# A nanobody against a bacterial MaoC/PaaZ domain protein

Our story began at a glutamine, set on a β-strand of the target and offering its amide to the binder, with further strands and several acidic loop residues nearby. The target was a bacterial MaoC/PaaZ C-terminal domain-containing protein, and the binder was a nanobody. All structures and binding effects here were computed with a model, not measured.

The target: MLSPSEKKPSVGEALQPLDAGRIARSTLAFFGPASGDYHPIHLDIDVARSAGCDDVFAHGMLSMAYLARVLTNWVDQRQIRTLRGRFTAVTPIFGRPICSAVVTQISESSDGEQIATLELTTQLEDGTQTIFGSATVAI

The starting nanobody: EVQLQASGGGLVQAGGSLRLSCAASRSIAKVHSLGWYRQAPGKQRELVASIFASDLELYPDSVKGRFAISRDNAENTVYLQMNSLKPEDTAVYYCNTRRGRGQNFWGQGTQVTVSS

Modelled complex:
């Protein structure tokens, strides 16, 4: 596992994962105004149920923020060149996302910058995968 | 392609122990996660243990303290130690690996039956 004091990764090494903790209703209530995403599907259980969910669920941007934190716990955010995620399931209220990252490639950009490519995933405590993602990071 | 072969199931009395093994045809050292799931008749498959590349372990409350996941990277084998077994643990147990590029591989199951 990579330590914060070492920024020389090898292919196949894992970053320290992020345990986001259980998402509370207050988490979503605060994230709405903080992000500007006020869509009622994240706050109003009647709206969520009309869309076929049992209860409200996390904003996509909240889930991406957790995923980004795996990287920023390792490097300065200015070193992140790309971050992409594909959602494969909703993250429900009271879910506990565990975000992980594995280095899949080390390369050099045209400017001579060393670039780590990472694959990212978020898995809930119950084993459901909610995000598959990728990132590139200057090292 | 990864092939996963689960073994070690059987019949055991309540309170007993079993150790399941899952042999992988490829390296398990650098995967996103390894897991054990179970499925009882008429129920959905559920996670019972997961170990991440970082060695973080996760367990649902129903098995926490009784089950332990481990791995032997040299032998490409993941284990599930099951202690203090209860009749409610009766199920087919499956191993799983989540690898890069979204790949998700499952083993064939092994039956665990816990008698009261």
């Amino acid at each position: 596992m990579l330590s914060p004091s070492e920024k020389k990764p090898s292919v196949g090494e894992a970053l320290q994962p992020l345990d986001a903790g259980r998402i509370a209703r207050s988490t979503l209530a605060f994230f709405g105004p903080a992000s500007g995403d006020y869509h009622p599907i994240h706050l109003d259980i009647d709206v969520a149920r009309s869309a076929g969910c049992d209860d409200v669920f996390a904003h996509g941007m909240l889930s991406m923020a957790y995923l980004a934190r795996v990287l920023t716990n390792w490097v300065d955010q200015r070193q992140i060149r790309t971050l992409r995620g594909r959602f494969t399931a909703v993250t429900p209220i009271f879910g506990r996302p565990i975000c992980s990252a594995v280095v899949t490639q080390i390369s050099e950009s045209s400017d001579g910058e060393q670039i780590a490519t990472l694959e990212l995933t978020t898995q809930l405590e119950d084993g459901t995968q909610t995000i598959f993602g990728s990132a590139t990071v200057a090292i | 392609e990864v092939q996963l072969q689960a073994s070690g199931g059987g019949l055991v009395q309540a309170g007993g122990s079993l150790r399941l093994s899952c042999a992988a045809s490829r390296s398990i050292a650098k995967v996103h996660s390894l897991g054990w799931y179970r499925q009882a008749p008429g129920k959905q498959r559920e996670l019972v243990a997961s170990i991440f590349a970082s060695d973080l372990e996760l367990y649902p409350d129903s098995v926490k303290g009784r089950f332990a996941i481990s791995r032997d990277n040299a032998e490409n084998t993941v284990y599930l130690q099951m202690n203090s077994l209860k009749p409610e643990d009766t199920a087919v147990y499956y191993c799983n690996t989540r690898r890069g590029r979204g790949q998700n591989f499952w083993g064939q199951g092994t039956q665990v039956t816990v008698s009261s």

Numbering ran sequentially along each chain, without an antibody scheme. Our glutamine was target Gln123, initially hydrogen bonded to binder Ser33, Ser50 and Arg98. Each step was compared with the baseline, meaning the best design up to that point.

## CDR3, from target Glu119 to Gly127

The first step was p.Gly100Pro, at a CDR3 glycine that only grazed target Glu119. Predicted affinity was higher, and the proline entered the baseline. It too only grazed Glu119, but binder His32 now packed against target Ser100, while framework Tyr37 and Leu47 of the binder lost their contacts with target Gly127. Proline restricts the backbone, so the gain may have come from steadying the loop.

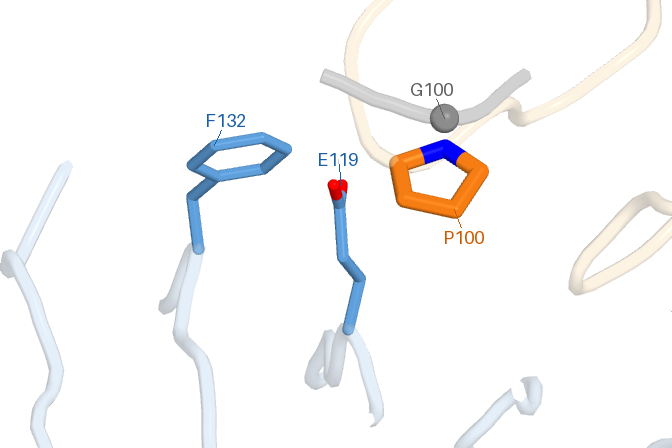
The mutation p.Gly100Pro, with the old residue in gray, the new one in orange, and target Glu119 and Phe132 in blue. The close-ups each come from a single predicted structure, whose polar contacts are dashed; the text counts only contacts that most of the models share.

Next came p.Arg98Asp, at a CDR3 arginine hydrogen bonded to the backbone of target Gly127. Computed binding went down sharply, and the model could not place the nanobody reliably. Aspartate is short, negative and unable to donate a hydrogen bond from its side chain, so it probably could not maintain that link.

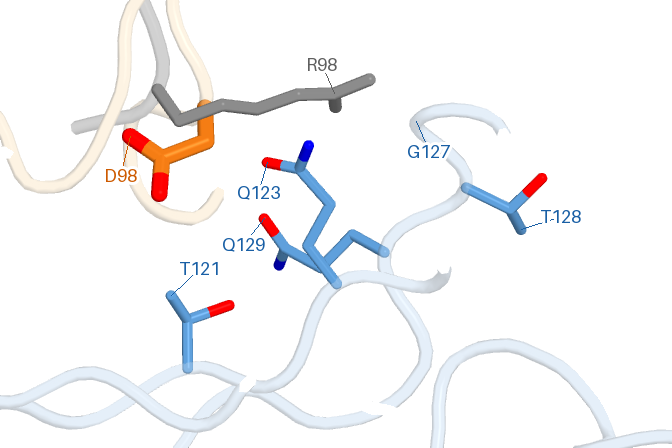
The mutation p.Arg98Asp, laid onto the earlier pose near target Gln123, Gly127 and Gln129.

With p.Arg98Gln, a neutral amide replaced the same arginine, the one bonded to target Gly127. The predicted effect was strongly negative, again without a trustworthy bound structure. Negative charge was therefore unlikely to be the whole explanation: the position seemed to need arginine's reach, its positive charge, or both.

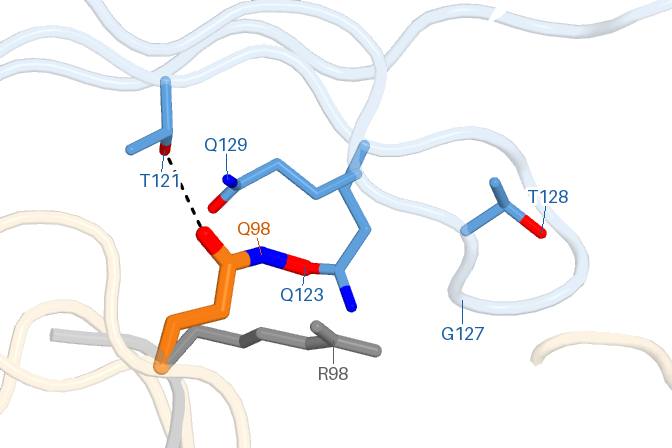
The mutation p.Arg98Gln, with target Gln123, Gly127 and Gln129.

## The strand face and the loops over it

In CDR2, p.Phe52Tyr added a hydroxyl to a ring that rested on target Ile98 and Gln123. This was computed to be highly unfavorable, and the binding geometry became uncertain. Perhaps the hydroxyl found neither room nor a polar partner there.

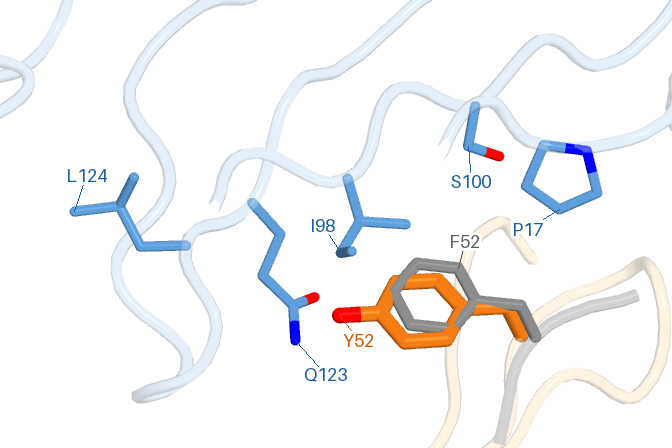
The mutation p.Phe52Tyr, superimposed on the earlier pose beside target Pro17, Ile98 and Gln123.

In CDR1, p.His32Gln changed a histidine that hydrogen bonded to target Ser100 and lay against Ser100, Ala101, Val102, Leu120 and Thr121. Predicted affinity was far lower, and no dependable complex emerged. Glutamine can also form hydrogen bonds, which suggested that the flat ring mattered as well.

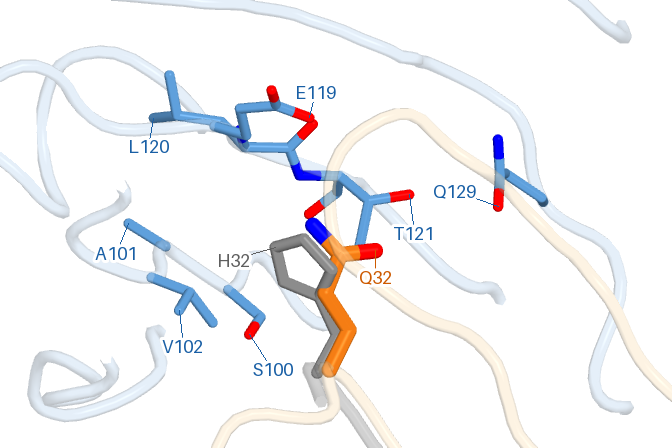
The mutation p.His32Gln, laid onto the earlier pose among target Ser100, Val102, Glu119 and Thr121.

Back in CDR3, p.Pro100Arg replaced the proline that brushed target Glu119. In the model it scored far below the baseline, with no settled placement. An arginine near a glutamate might have formed a salt bridge, but added bulk and lost backbone restraint plausibly counted for more.

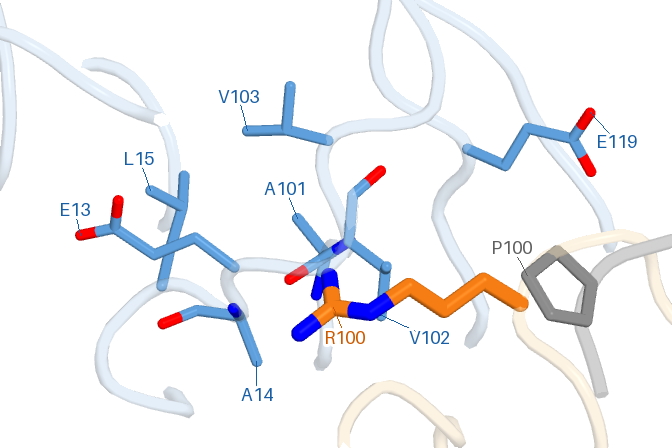
The mutation p.Pro100Arg, overlaid on the earlier pose near target Glu13, Val102 and Glu119.

Then p.His32Leu put a hydrophobic side chain where histidine had bonded to target Ser100 and covered the neighboring strands. Computed binding fell steeply, and the nanobody's position was left in doubt. Similar bulk apparently could not stand in for a polar ring.

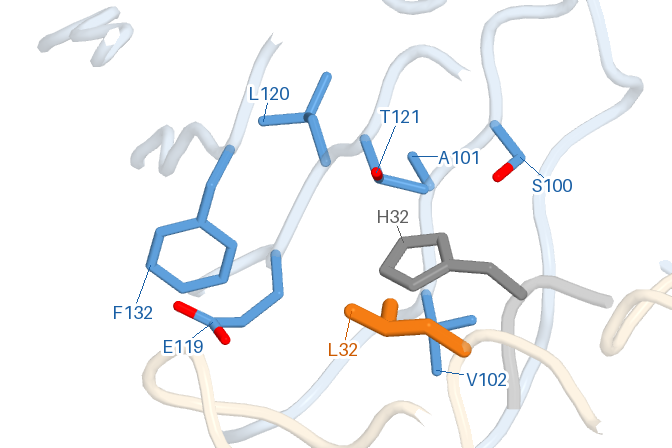
The mutation p.His32Leu, facing target Ser100, Val102, Leu120 and Thr121.

## CDR3 at the margin of the site

The step p.Pro100Ser put a small polar residue in place of the proline skimming target Glu119. Its predicted effect was negative. Serine lightly touched target Glu119 and Phe132, and contacts appeared elsewhere, including a hydrogen bond from binder Arg98 to target Gln129. However, binder His32 lost its packing against target Ser100. Glycine, arginine and serine had all trailed proline, consistent with a benefit from a stiffer backbone.

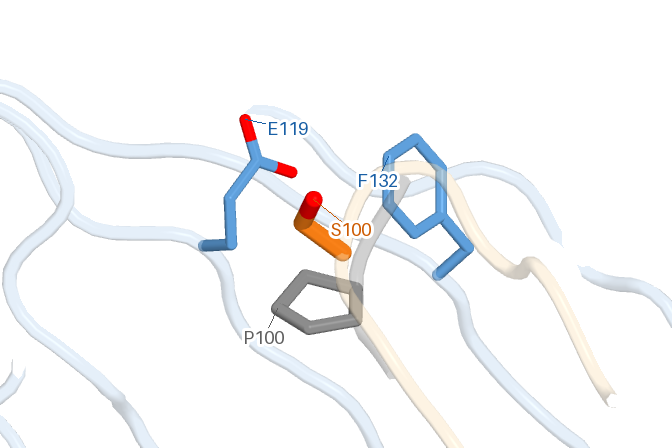
The mutation p.Pro100Ser, beside target Glu119 and Phe132.

Next door, p.Arg99Tyr changed an arginine with no persistent target contact. Predicted affinity was lower. Tyrosine made no lasting contact either, so the contacts left this result unexplained.

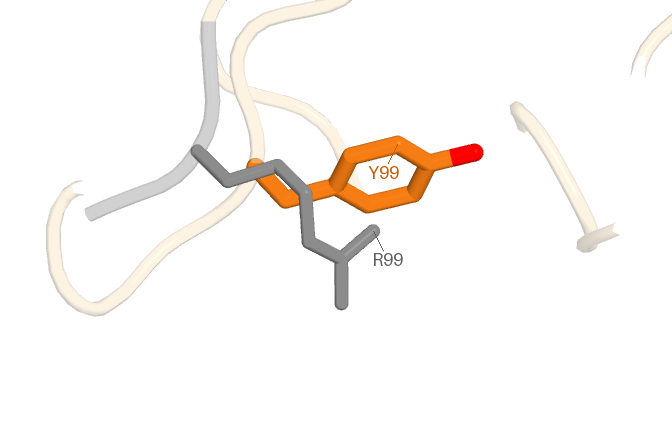
The mutation p.Arg99Tyr, with no target residue near enough to draw.

The same noncontacting arginine became aliphatic in p.Arg99Leu. This was computed to be very unfavorable, and the model found no convincing arrangement of the complex. Binder Arg99 may have acted indirectly, through loop shape or through its charge near a rather acidic site.

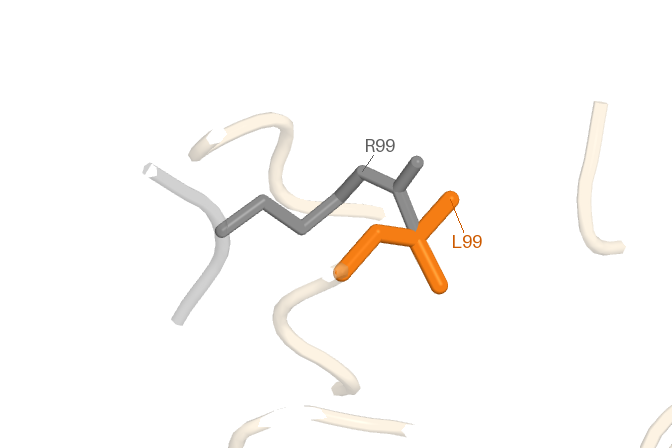
The mutation p.Arg99Leu, with no target residue within drawing distance.

## CDR1 and CDR2, from target Gly12 to Ile98

With p.Lys30Tyr, an aromatic ring replaced a CDR1 lysine that leaned on target Gly12. Computed binding went down. Tyrosine kept that contact, and the backbone of binder Gly102 even gained a hydrogen bond to target Glu119, so the contacts offered no clear reason for the decline.

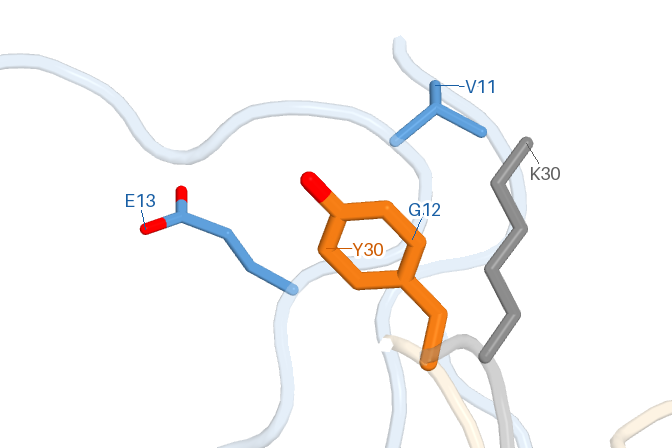
The mutation p.Lys30Tyr, next to target Val11, Gly12 and Glu13.

The pair p.Ser50Arg/p.Leu58Phe enlarged two CDR2 residues: a serine by now in only glancing contact with target Gln123, and a leucine seated on target Ile98. Predicted affinity was much lower, with no reliable structure to inspect. Crowding was a plausible cause, though neither mutation could be blamed individually.

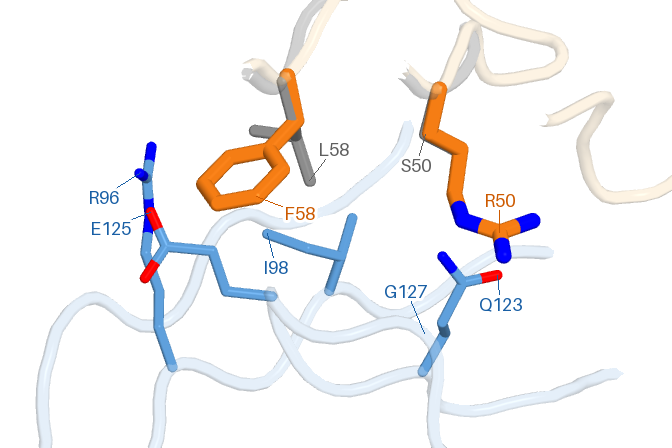
The pair p.Ser50Arg/p.Leu58Phe, laid onto the earlier pose near target Arg96, Ile98, Gln123 and Glu125.

Another pair, p.Ser33Gln/p.Arg99Asn, changed the CDR1 serine bonded to target Gln123 and the CDR3 arginine that had no steady partner. The predicted effect was negative. Binder Gln33 kept the hydrogen bond and Asn99 remained without a partner, but the nanobody shifted. Binder Lys64 gained a salt bridge to target Glu125, while like charges drew together: binder Asp61 with target Glu125, and binder Lys64 with target Arg96. Binder Lys30 also left target Gly12, and binder His32 lost packing against target Ser100 and Ala101. The longer glutamine may have displaced CDR1, although the two mutations were not separated.

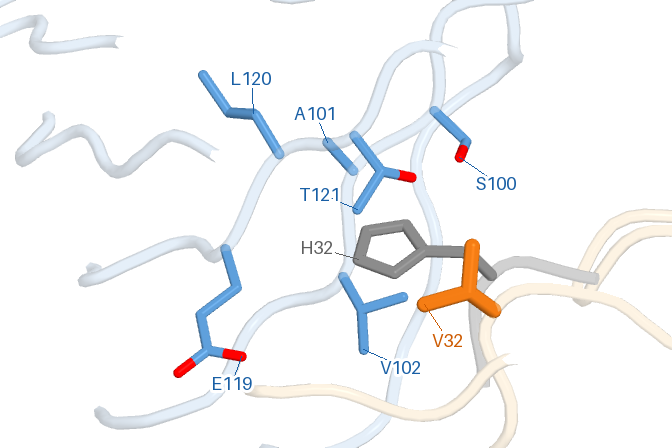
The mutation p.His32Val, with target Ser100, Val102, Glu119 and Thr121.

That histidine mutation, p.His32Val, was a separate step, made after p.Ser50Arg/p.Leu58Phe and before p.Ser33Gln/p.Arg99Asn. It removed the ring that bonded to target Ser100 and lay across the strands. The variant scored far below the baseline in the model and could not be placed with confidence. Valine, short and nonpolar, probably supplied neither the reach nor the hydrogen bond.

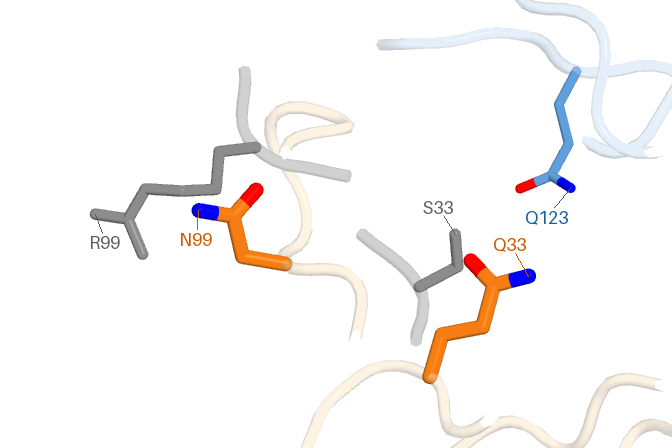
The pair p.Ser33Gln/p.Arg99Asn, with target Gln123.

In p.Lys30Asn/p.Ser54Gly, the lysine against target Gly12 and a CDR2 serine against target Pro17 both became smaller. Computed binding went up greatly, and both mutations joined the baseline. Binder Asn30 still rested on Gly12, while Gly54 just brushed target Gln16. Glycine might have eased the CDR2 turn, or asparagine might have suited CDR1 better, but these modest contacts did not explain the gain, and neither mutation was tested alone.

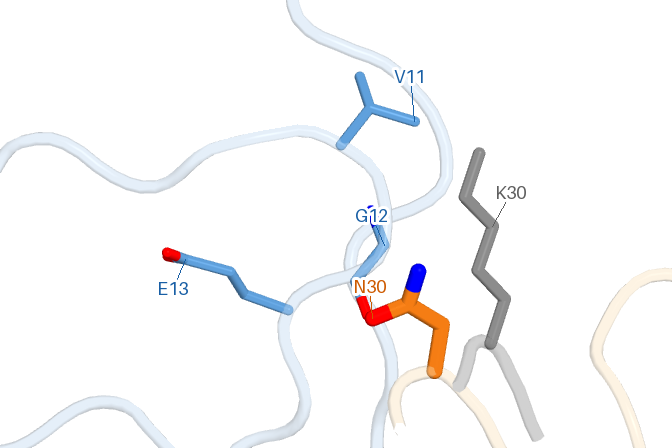
The mutation p.Lys30Asn, beside target Val11, Gly12 and Glu13.

## The whole interface

The best design was p.Lys30Asn/p.Ser54Gly/p.Gly100Pro, with a confidently modelled interface and predicted affinity far higher than at the start.

Its sequence: EVQLQASGGGLVQAGGSLRLSCAASRSIANVHSLGWYRQAPGKQRELVASIFAGDLELYPDSVKGRFAISRDNAENTVYLQMNSLKPEDTAVYYCNTRRPRGQNFWGQGTQVTVSS

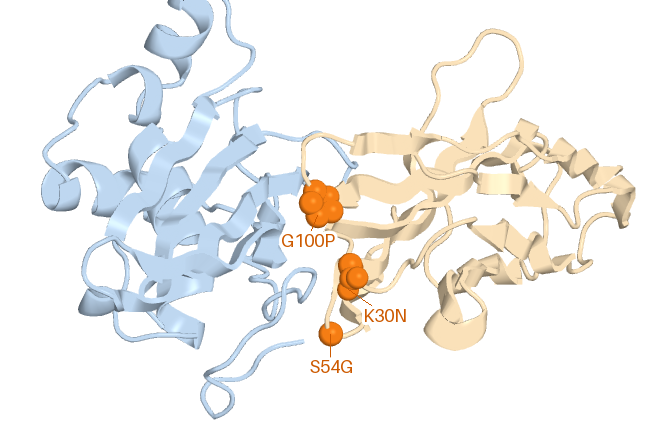
The final complex, with the target in pale blue, the binder in pale orange, and side chains that differ from the start as orange spheres.

So what did this target want? The predictions favored a flat, polar ring at binder position 32, where histidine finally bonded to target Ser100 and Glu119 and lay across the strands. They favored hydrogen bonds to target Gln123 from a small Ser33 and a long, positive Arg98. Binder Phe52, Leu56 and Leu58 provided a hydrophobic cover for the patch formed by target Pro17 and Ile98, while the backbone of binder Arg101 bonded to target Glu119.

Around that core, the model preferred binder Pro100, which ended up against target Val102 and Thr104, along with Arg99 and the Asn30 and Gly54 pair. It disfavored the tested replacements of binder His32 and Arg98, a hydroxyl on Phe52, tyrosine at position 30, and enlarging positions 50 and 58 together. It also argued against treating a residue such as binder Arg99 as free to change merely because it lacked a steady contact with the target.